User: A methionine sits on a helix in the middle of the site I want to cover, on a response regulatory domain-containing protein from Azospirillaceae.

The target sequence is MTTILIIDDSQLARNMVSGMVRGARPDWFIVTAKNADDALEKVNDVVPDVAIVDFNMPGMDGLNLSCALHERFPALDISILTANVQDSIRRKVTDKGFRFVEKPITQDKMRELLATIA

The starting minibinder is SNYFFSADERLYYSIALFLEANVDRLTEEEVKEVVKAAAPYLPEEEKEEAIEYFVAYYRRAKRERAQ

Predicted starting complex, target first:
Amino acid sequence: MTTILIIDDSQLARNMVSGMVRGARPDWFIVTAKNADDALEKVNDVVPDVAIVDFNMPGMDGLNLSCALHERFPALDISILTANVQDSIRRKVTDKGFRFVEKPITQDKMRELLATIA
Amino acid sequence: SNYFFSADERLYYSIALFLEANVDRLTEEEVKEVVKAAAPYLPEEEKEEAIEYFVAYYRRAKRERAQ
């Protein structure tokens, strides 16, 4: 069973992303988190296989959170969502080995992403 | 699968489907009206966040269709 962790401080974004994942992968187990502290607490009880991480969050940003998650779960597939598509930010994300996705993610892009993560 | 959608997930998913099906016929102002009509029960501050989100979603979907 695949477990996906969705981390975003917007309840609307969490609902949108979880709805897209539920529609595309109904057999996946979805865990949502509203910030970095919430995400780090929840992964004490589950091992995530996939993470979709919002970049801009209060406190710990999504890149720093993703680095912490990767260190703890080396096999975790991490995608960072950001509205900021500057080359410098994209390079920081991809240099760490994380996927870079422009926010908001559309249903077509979500299906493409999930098919790649197989 | 479809039995585990929350009411909010279903609402927002339905808005996204409508916008994508009509992306070439809608203006941004019409997108705002669709969102207002679809979620009138939400507090005004939550409604504004939804409007901003779905306008951005519409712009993204329109750009993707142009490719």

How do the two meet?

Advisor: That methionine, target Met16, is surrounded by binder Tyr12 from the first helix and Tyr53, Phe54 and Tyr57 from the third. Charged pairs flank this cluster: binder Glu9 with target Arg22 on one side, and binder Arg60 and Arg63 with target Glu102 on the other. Structures and outcomes alike are computed, not measured, and reflect how a structure prediction model rates each variant's interface. Each variant is compared with the parent sequence, the best design up to that point.

User: What happens with arginine 60 to histidine and alanine 61 to asparagine in the binder?

Advisor: The pair is strongly disfavored by the calculation. In the parent sequence, Arg60 forms a salt bridge with target Glu102 and lies against Thr106, which binder Ala61 only grazes. The variant cannot be placed reliably on the target, so its contacts are unknown and neither edit can be singled out.

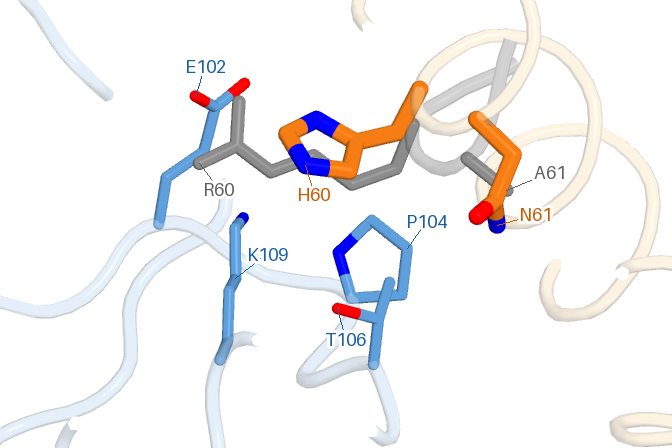
Arginine 60 to histidine and alanine 61 to asparagine near target Glu102 and Thr106, with old side chains gray, new ones orange and target residues blue. Each close-up shows one of several predicted models, with close polar atoms joined by dashes; the text goes by what most predictions agree on, which may be fewer bonds.

User: And alanine 16 to glycine, in the first helix?

Advisor: The calculation favors it, and Gly16 enters the parent sequence. Either residue only brushes target Met16, but nearby, binder Leu17 now rests on target Gln107 and binder Glu20 hydrogen-bonds to the backbone of target Asp108. Removing the methyl group may let the helix settle closer.

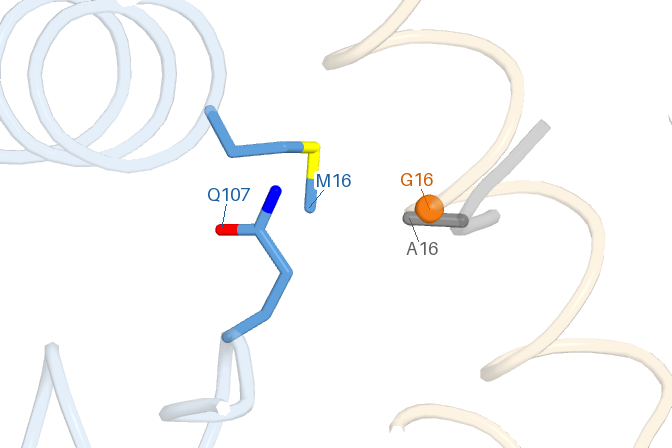
Alanine 16 to glycine, with target Met16 and Gln107.

User: What about asparagine 2 to methionine with tyrosine 57 to phenylalanine?

Advisor: The result is about level, so the parent sequence stays. Binder Met2, in the opening loop, finds no stable partner. Phe57 keeps its ring against target Met16, Met20 and Thr106, but loses Pro104 and, lacking a hydroxyl, the hydrogen bond to the Gln107 backbone. Binder Arg63 also loses its salt bridge. These polar links may matter less than the ring's packing.

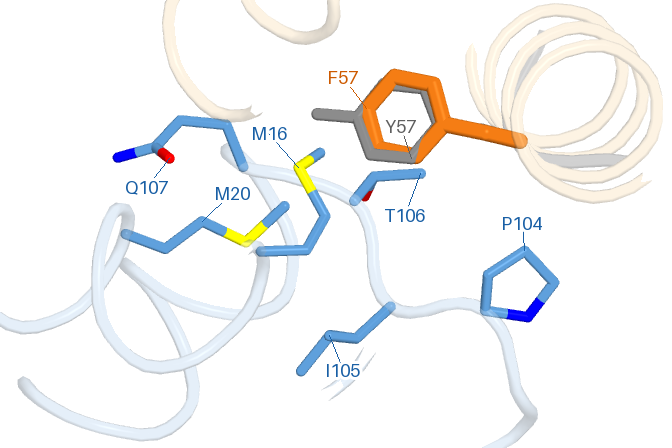
Tyrosine 57 to phenylalanine among target Met16, Met20, Pro104, Thr106 and Gln107.

User: How does asparagine 2 to phenylalanine fare with leucine 17 to alanine?

Advisor: The calculation has no real preference, and neither edit is kept. Binder Phe2 lies on target Gly23, while the short Ala17 nearly lets go of target Gln107 and binder Phe5 leaves target Gly19. The gain and losses may offset each other.

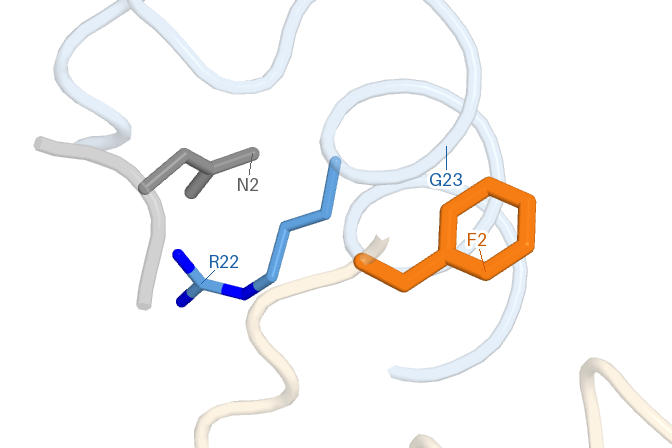
Asparagine 2 to phenylalanine near target Arg22 and Gly23, with the old binder laid onto the new pose.

User: Suppose the edits are tyrosine 53 to phenylalanine and arginine 60 to histidine.

Advisor: That variant is heavily disfavored. Binder Tyr53 normally sits among target Leu12, Ala13, Met16 and Pro104, while Arg60 reaches target Glu102 and the Pro104 backbone. No trustworthy arrangement emerges after the edits. Both variants with His60 behave this way, which casts suspicion on histidine, though it never appears alone.

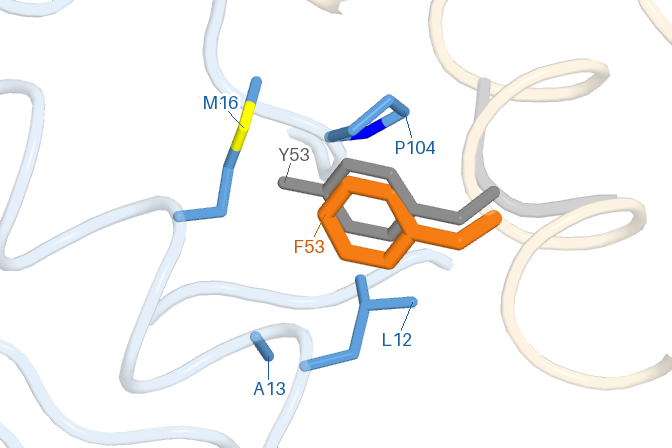
Tyrosine 53 to phenylalanine, with target Leu12, Ala13, Met16 and Pro104.

User: What does glutamate 9 to isoleucine do?

Advisor: It is disfavored by the calculation. Binder Glu9 lies along target Asn15, Ser18 and Gly19, hydrogen-bonding to Ser18 and pairing with the positive Arg22. Isoleucine retains only the Asn15 contact. A branched hydrocarbon can make neither polar interaction, which probably accounts for the drop.

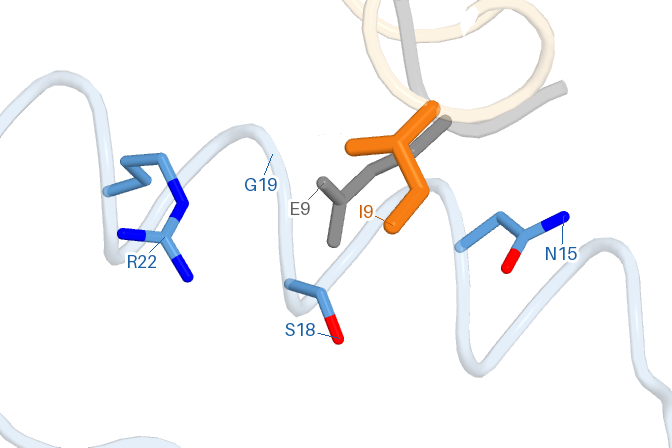
Glutamate 9 to isoleucine, facing target Asn15, Ser18, Gly19 and Arg22.

User: And phenylalanine 4 to tyrosine with glutamate 20 to tyrosine?

Advisor: Little changes in the calculation, and the parent sequence stands. Either ring at binder position 4 merely skims target Arg22. Binder Glu20 hydrogen-bonds to the backbone of target Gln107 and Asp108, but sits near the negative charge of Asp108. Tyr20 removes that repulsion, lies along target Thr106 to Asp108 and hydrogen-bonds to Asp108, with no evident net benefit.

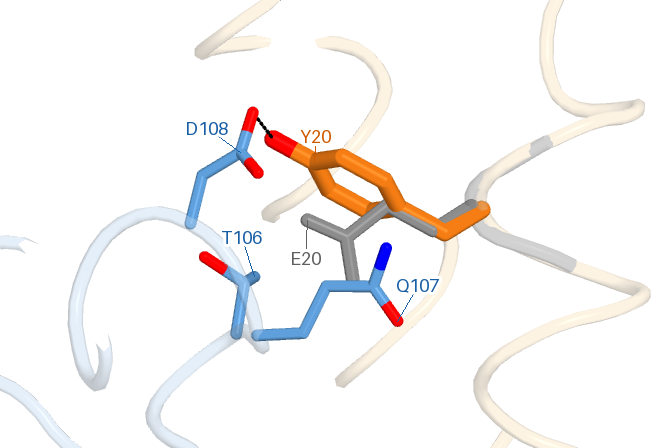
Glutamate 20 to tyrosine beside target Thr106, Gln107 and Asp108.

User: What about arginine 60 to tyrosine on its own?

Advisor: The calculation disfavors it. The ring touches target Pro104, Thr106 and Lys109, but gives up Glu102 and the hydrogen bond to the Pro104 backbone. Binder Tyr53 and Ala56 both come off target Pro104, and Tyr53 also leaves target Ala13. The bulky ring seems to disturb its neighbors' packing, and new contacts from binder Asn2 to target Arg22, Phe29 and Ile30 do not compensate.

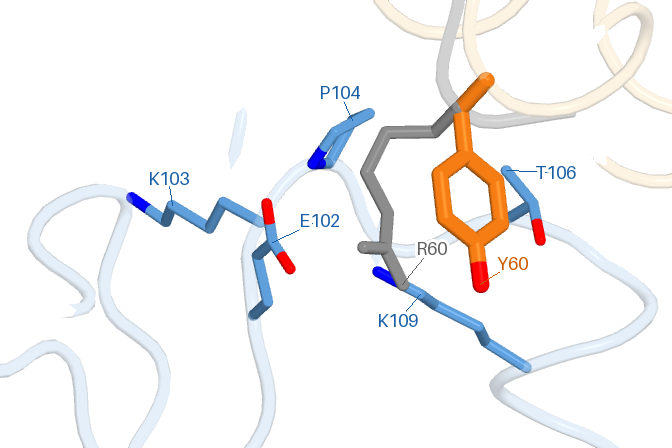
Arginine 60 to tyrosine, with target Glu102, Pro104, Thr106 and Lys109.

User: How do leucine 17 to phenylalanine and phenylalanine 54 to tryptophan come out?

Advisor: They are strongly disfavored together. Each larger residue keeps its partner, target Gln107 for Phe17 and target Met16 for Trp54. Binder Tyr13 gains a backbone hydrogen bond to target Gln107, while binder Glu9 loses its bond to target Ser18. Crowding is possible, but the contacts do not explain so large a drop.

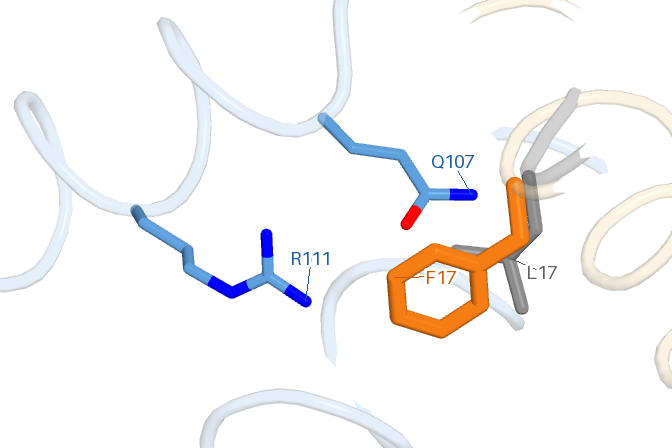
Leucine 17 to phenylalanine near target Gln107 and Arg111.

User: What follows from tyrosine 53 to isoleucine with tyrosine 57 to threonine?

Advisor: This variant is disfavored by a wide margin, and its position on the target is uncertain. Both binder tyrosines span target Met16 and Pro104, linking the helix and loop sides of the site. Shorter, branched side chains probably cannot cover that distance, although their separate effects are unknown.

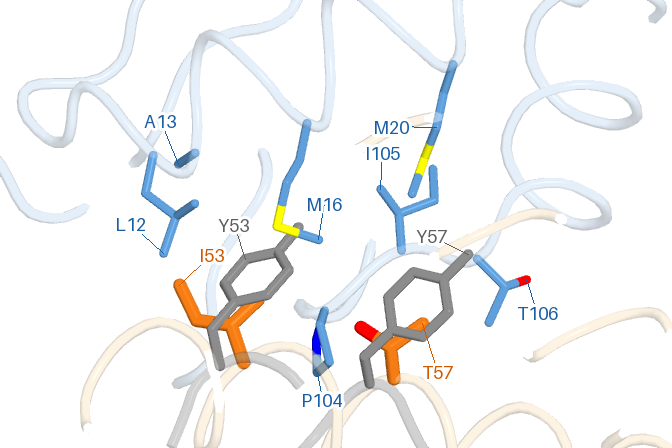
Tyrosine 53 to isoleucine and tyrosine 57 to threonine, with target Leu12, Met16, Met20 and Pro104.

User: And glutamate 9 to tyrosine?

Advisor: Tyrosine is disfavored here. It reaches target Asn15, Gly19 and Arg22, but without glutamate's salt bridge or its hydrogen bond to Ser18. Binder Phe5 also slips off target Gly19, and binder Tyr12 off target Asn15. Covering similar surface apparently does not replace the carboxylate.

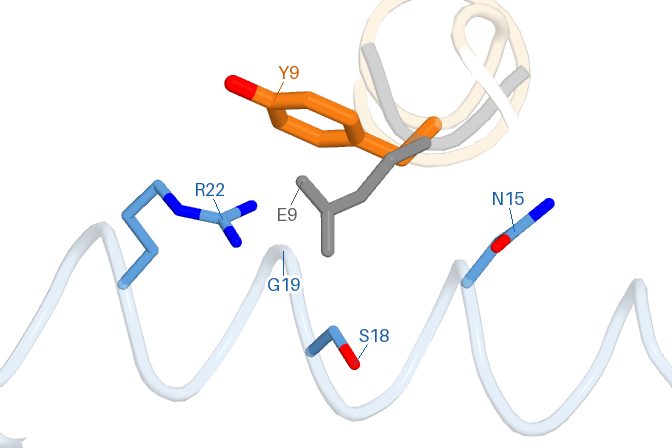
Glutamate 9 to tyrosine beside target Asn15, Ser18, Gly19 and Arg22.

User: What about tyrosine 12 to phenylalanine with phenylalanine 54 to valine?

Advisor: The calculation strongly disfavors the combination. Binder Phe12 holds target Leu12 and Met16 but loses Asn15, and Val54 no longer reaches target Met16. Binder Glu49 loses its hydrogen bond to target Ser10, and Tyr57 leaves target Pro104, though binder Glu20 gains a salt bridge to target Arg111. A gap in the aromatic cluster is a plausible cause.

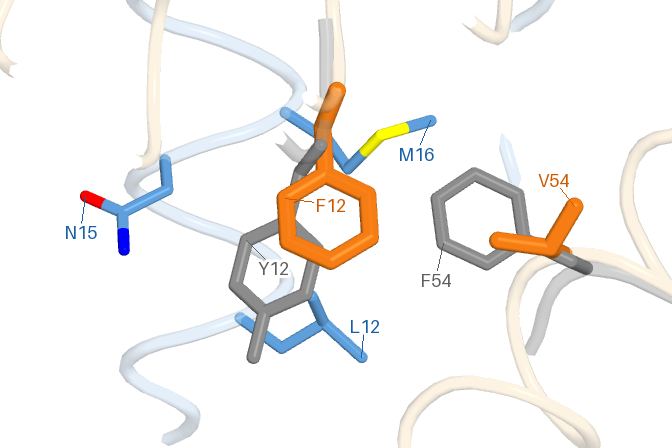
Tyrosine 12 to phenylalanine and phenylalanine 54 to valine, with target Leu12, Asn15 and Met16.

User: How about phenylalanine 4 to glycine and alanine 39 to threonine?

Advisor: This pair is favored by the calculation, and both edits join the parent sequence. Where binder Phe4 only skims target Arg22, Gly4 makes a backbone hydrogen bond to it, perhaps because glycine lets the loop bend more freely. Binder position 39, in another loop, has no lasting target contact before or after. The visible change is at Gly4, but a contribution from Thr39 cannot be excluded.

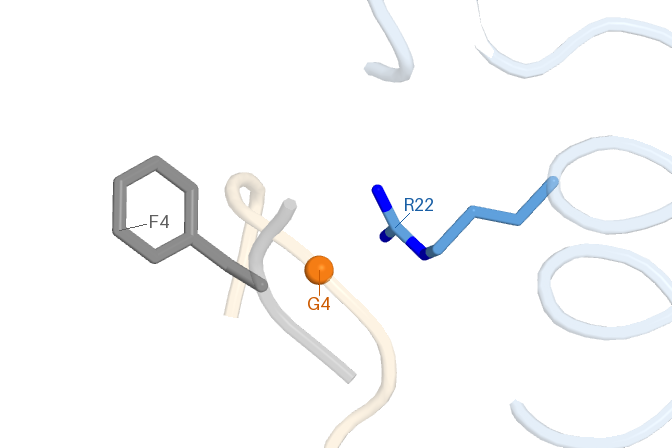
Phenylalanine 4 to glycine next to target Arg22.

User: What happens with tyrosine 12 to phenylalanine and leucine 17 to glutamate?

Advisor: The variant is disfavored. This time binder Phe12 preserves the contacts with target Leu12, Asn15 and Met16, whereas Glu17 hardly reaches target Gln107. Binder Tyr13 gains a backbone hydrogen bond to that glutamine. Since Ala17 loses similar packing in a variant that comes out level, the new charge or the missing hydroxyl may be responsible.

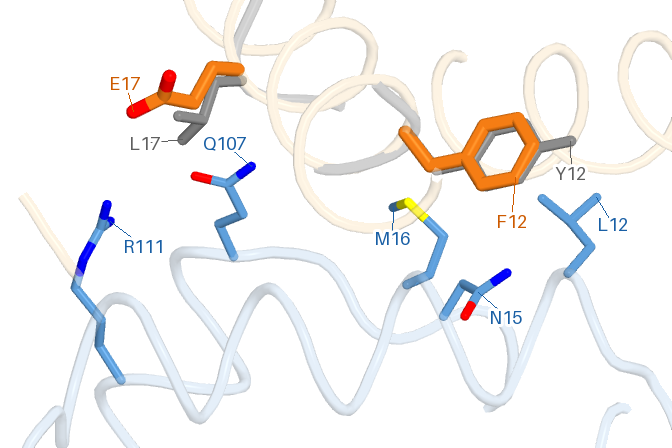
Tyrosine 12 to phenylalanine and leucine 17 to glutamate, with target Leu12, Asn15, Met16 and Gln107.

User: And phenylalanine 5 to isoleucine with alanine 50 to threonine?

Advisor: The calculation disfavors these edits. Binder Phe5 covers target Gly19 and Arg22, while isoleucine reaches only Arg22. In the third helix, Thr50 presses more closely on target Leu12, and binder Tyr53 loses target Ala13. Either reduced coverage by the loop or a nudge to the aromatic cluster could explain it.

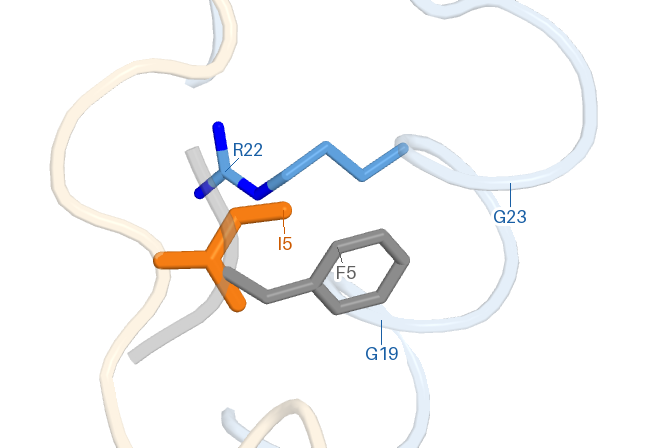
Phenylalanine 5 to isoleucine near target Gly19, Arg22 and Gly23.

User: What about alanine 38 to arginine with arginine 60 to glutamine?

Advisor: Together they are favored, and both pass into the parent sequence. Binder Gln60 still lies against target Glu102 and Thr106, without arginine's salt bridge, so that bridge appears dispensable here. Position 38, in the binder's second helix, makes no consistent target contact as either residue. The contacts do not explain the gain or show which edit supplies it.

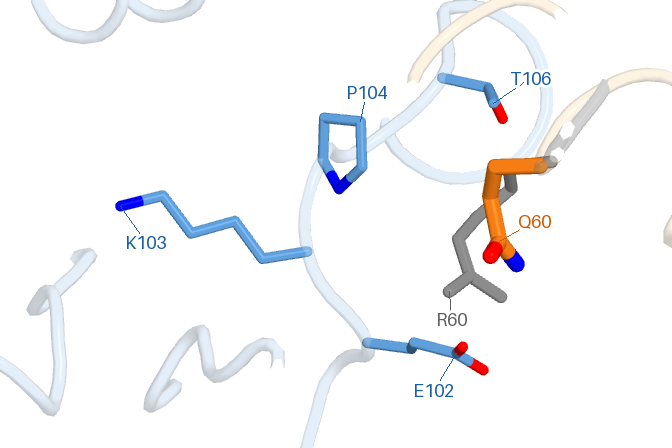
Arginine 60 to glutamine, with target Glu102, Lys103, Pro104 and Thr106.

User: How do aspartate 8 to histidine and arginine 63 to lysine fare?

Advisor: They are neither favored nor disfavored, and are not carried forward. Binder His8 rests on target Asn15, which aspartate only grazes, and Lys63 preserves the salt bridge to target Glu102. Either positive side chain seems to serve there.

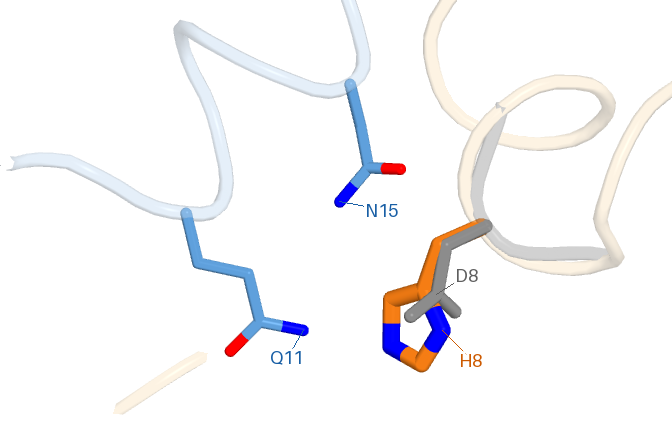
Aspartate 8 to histidine beside target Gln11 and Asn15.

User: And glutamate 9 to tryptophan with glycine 16 to methionine?

Advisor: That combination is disfavored by the calculation. The binder's new methionine reaches target Met16, Met20 and Gln107, but Trp9 keeps only target Asn15, losing the polar links to Ser18 and Arg22. The opening loop also loosens: binder Asn2 loses its backbone hydrogen bond to target Arg22, and Phe5 leaves target Gly19 and Arg22. This fits the other replacements of Glu9, though the methionine may share responsibility.

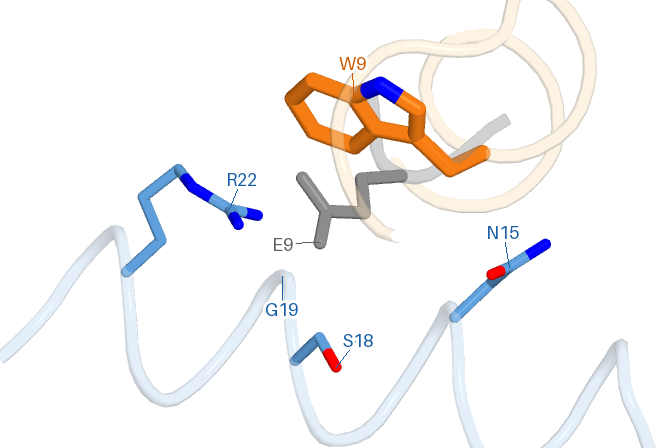
Glutamate 9 to tryptophan, facing target Asn15, Ser18, Gly19 and Arg22.

User: Which design comes out best overall?

Advisor: It combines phenylalanine 4 to glycine, alanine 16 to glycine, alanine 38 to arginine, alanine 39 to threonine and arginine 60 to glutamine. The calculation strongly favors it over the start and predicts its interface with confidence.

Its sequence is SNYGFSADERLYYSIGLFLEANVDRLTEEEVKEVVKARTPYLPEEEKEEAIEYFVAYYRQAKRERAQ

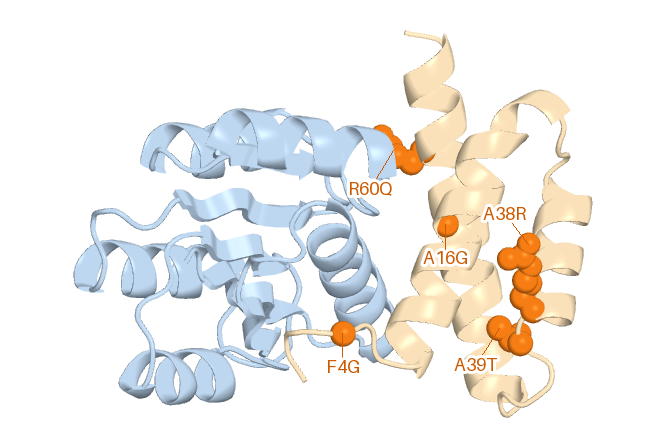
The whole final complex, with the target pale blue, the binder pale orange and side chains that differ from the start as orange spheres.

User: So what does this target want from a binder?

Advisor: The predictions favor aromatic rings at binder positions 12, 53, 54 and 57 around target Met16, with Tyr53 and Tyr57 extending to target Pro104. The clearest single preference is glutamate at binder position 9, facing target Ser18 and Arg22. Binder Phe5 and Tyr13 cover the surface around target Gly19, and Leu17 meets target Gln107.

Small residues have a place too: glycine is favored at binder position 16 and, alongside Thr39, at position 4. Near target Glu102, the preferred design has glutamine at 60, introduced with Arg38, and a positive residue at 63. Binder positions 2, 8 and 20 appear more tolerant.

The predictions argue against trading Glu9 for a hydrophobic or aromatic residue, and against tyrosine at 60. With less certainty, because the edits come in pairs, they also disfavor histidine at 60, shrinking the central aromatic residues, and enlarging positions 17 and 54 together.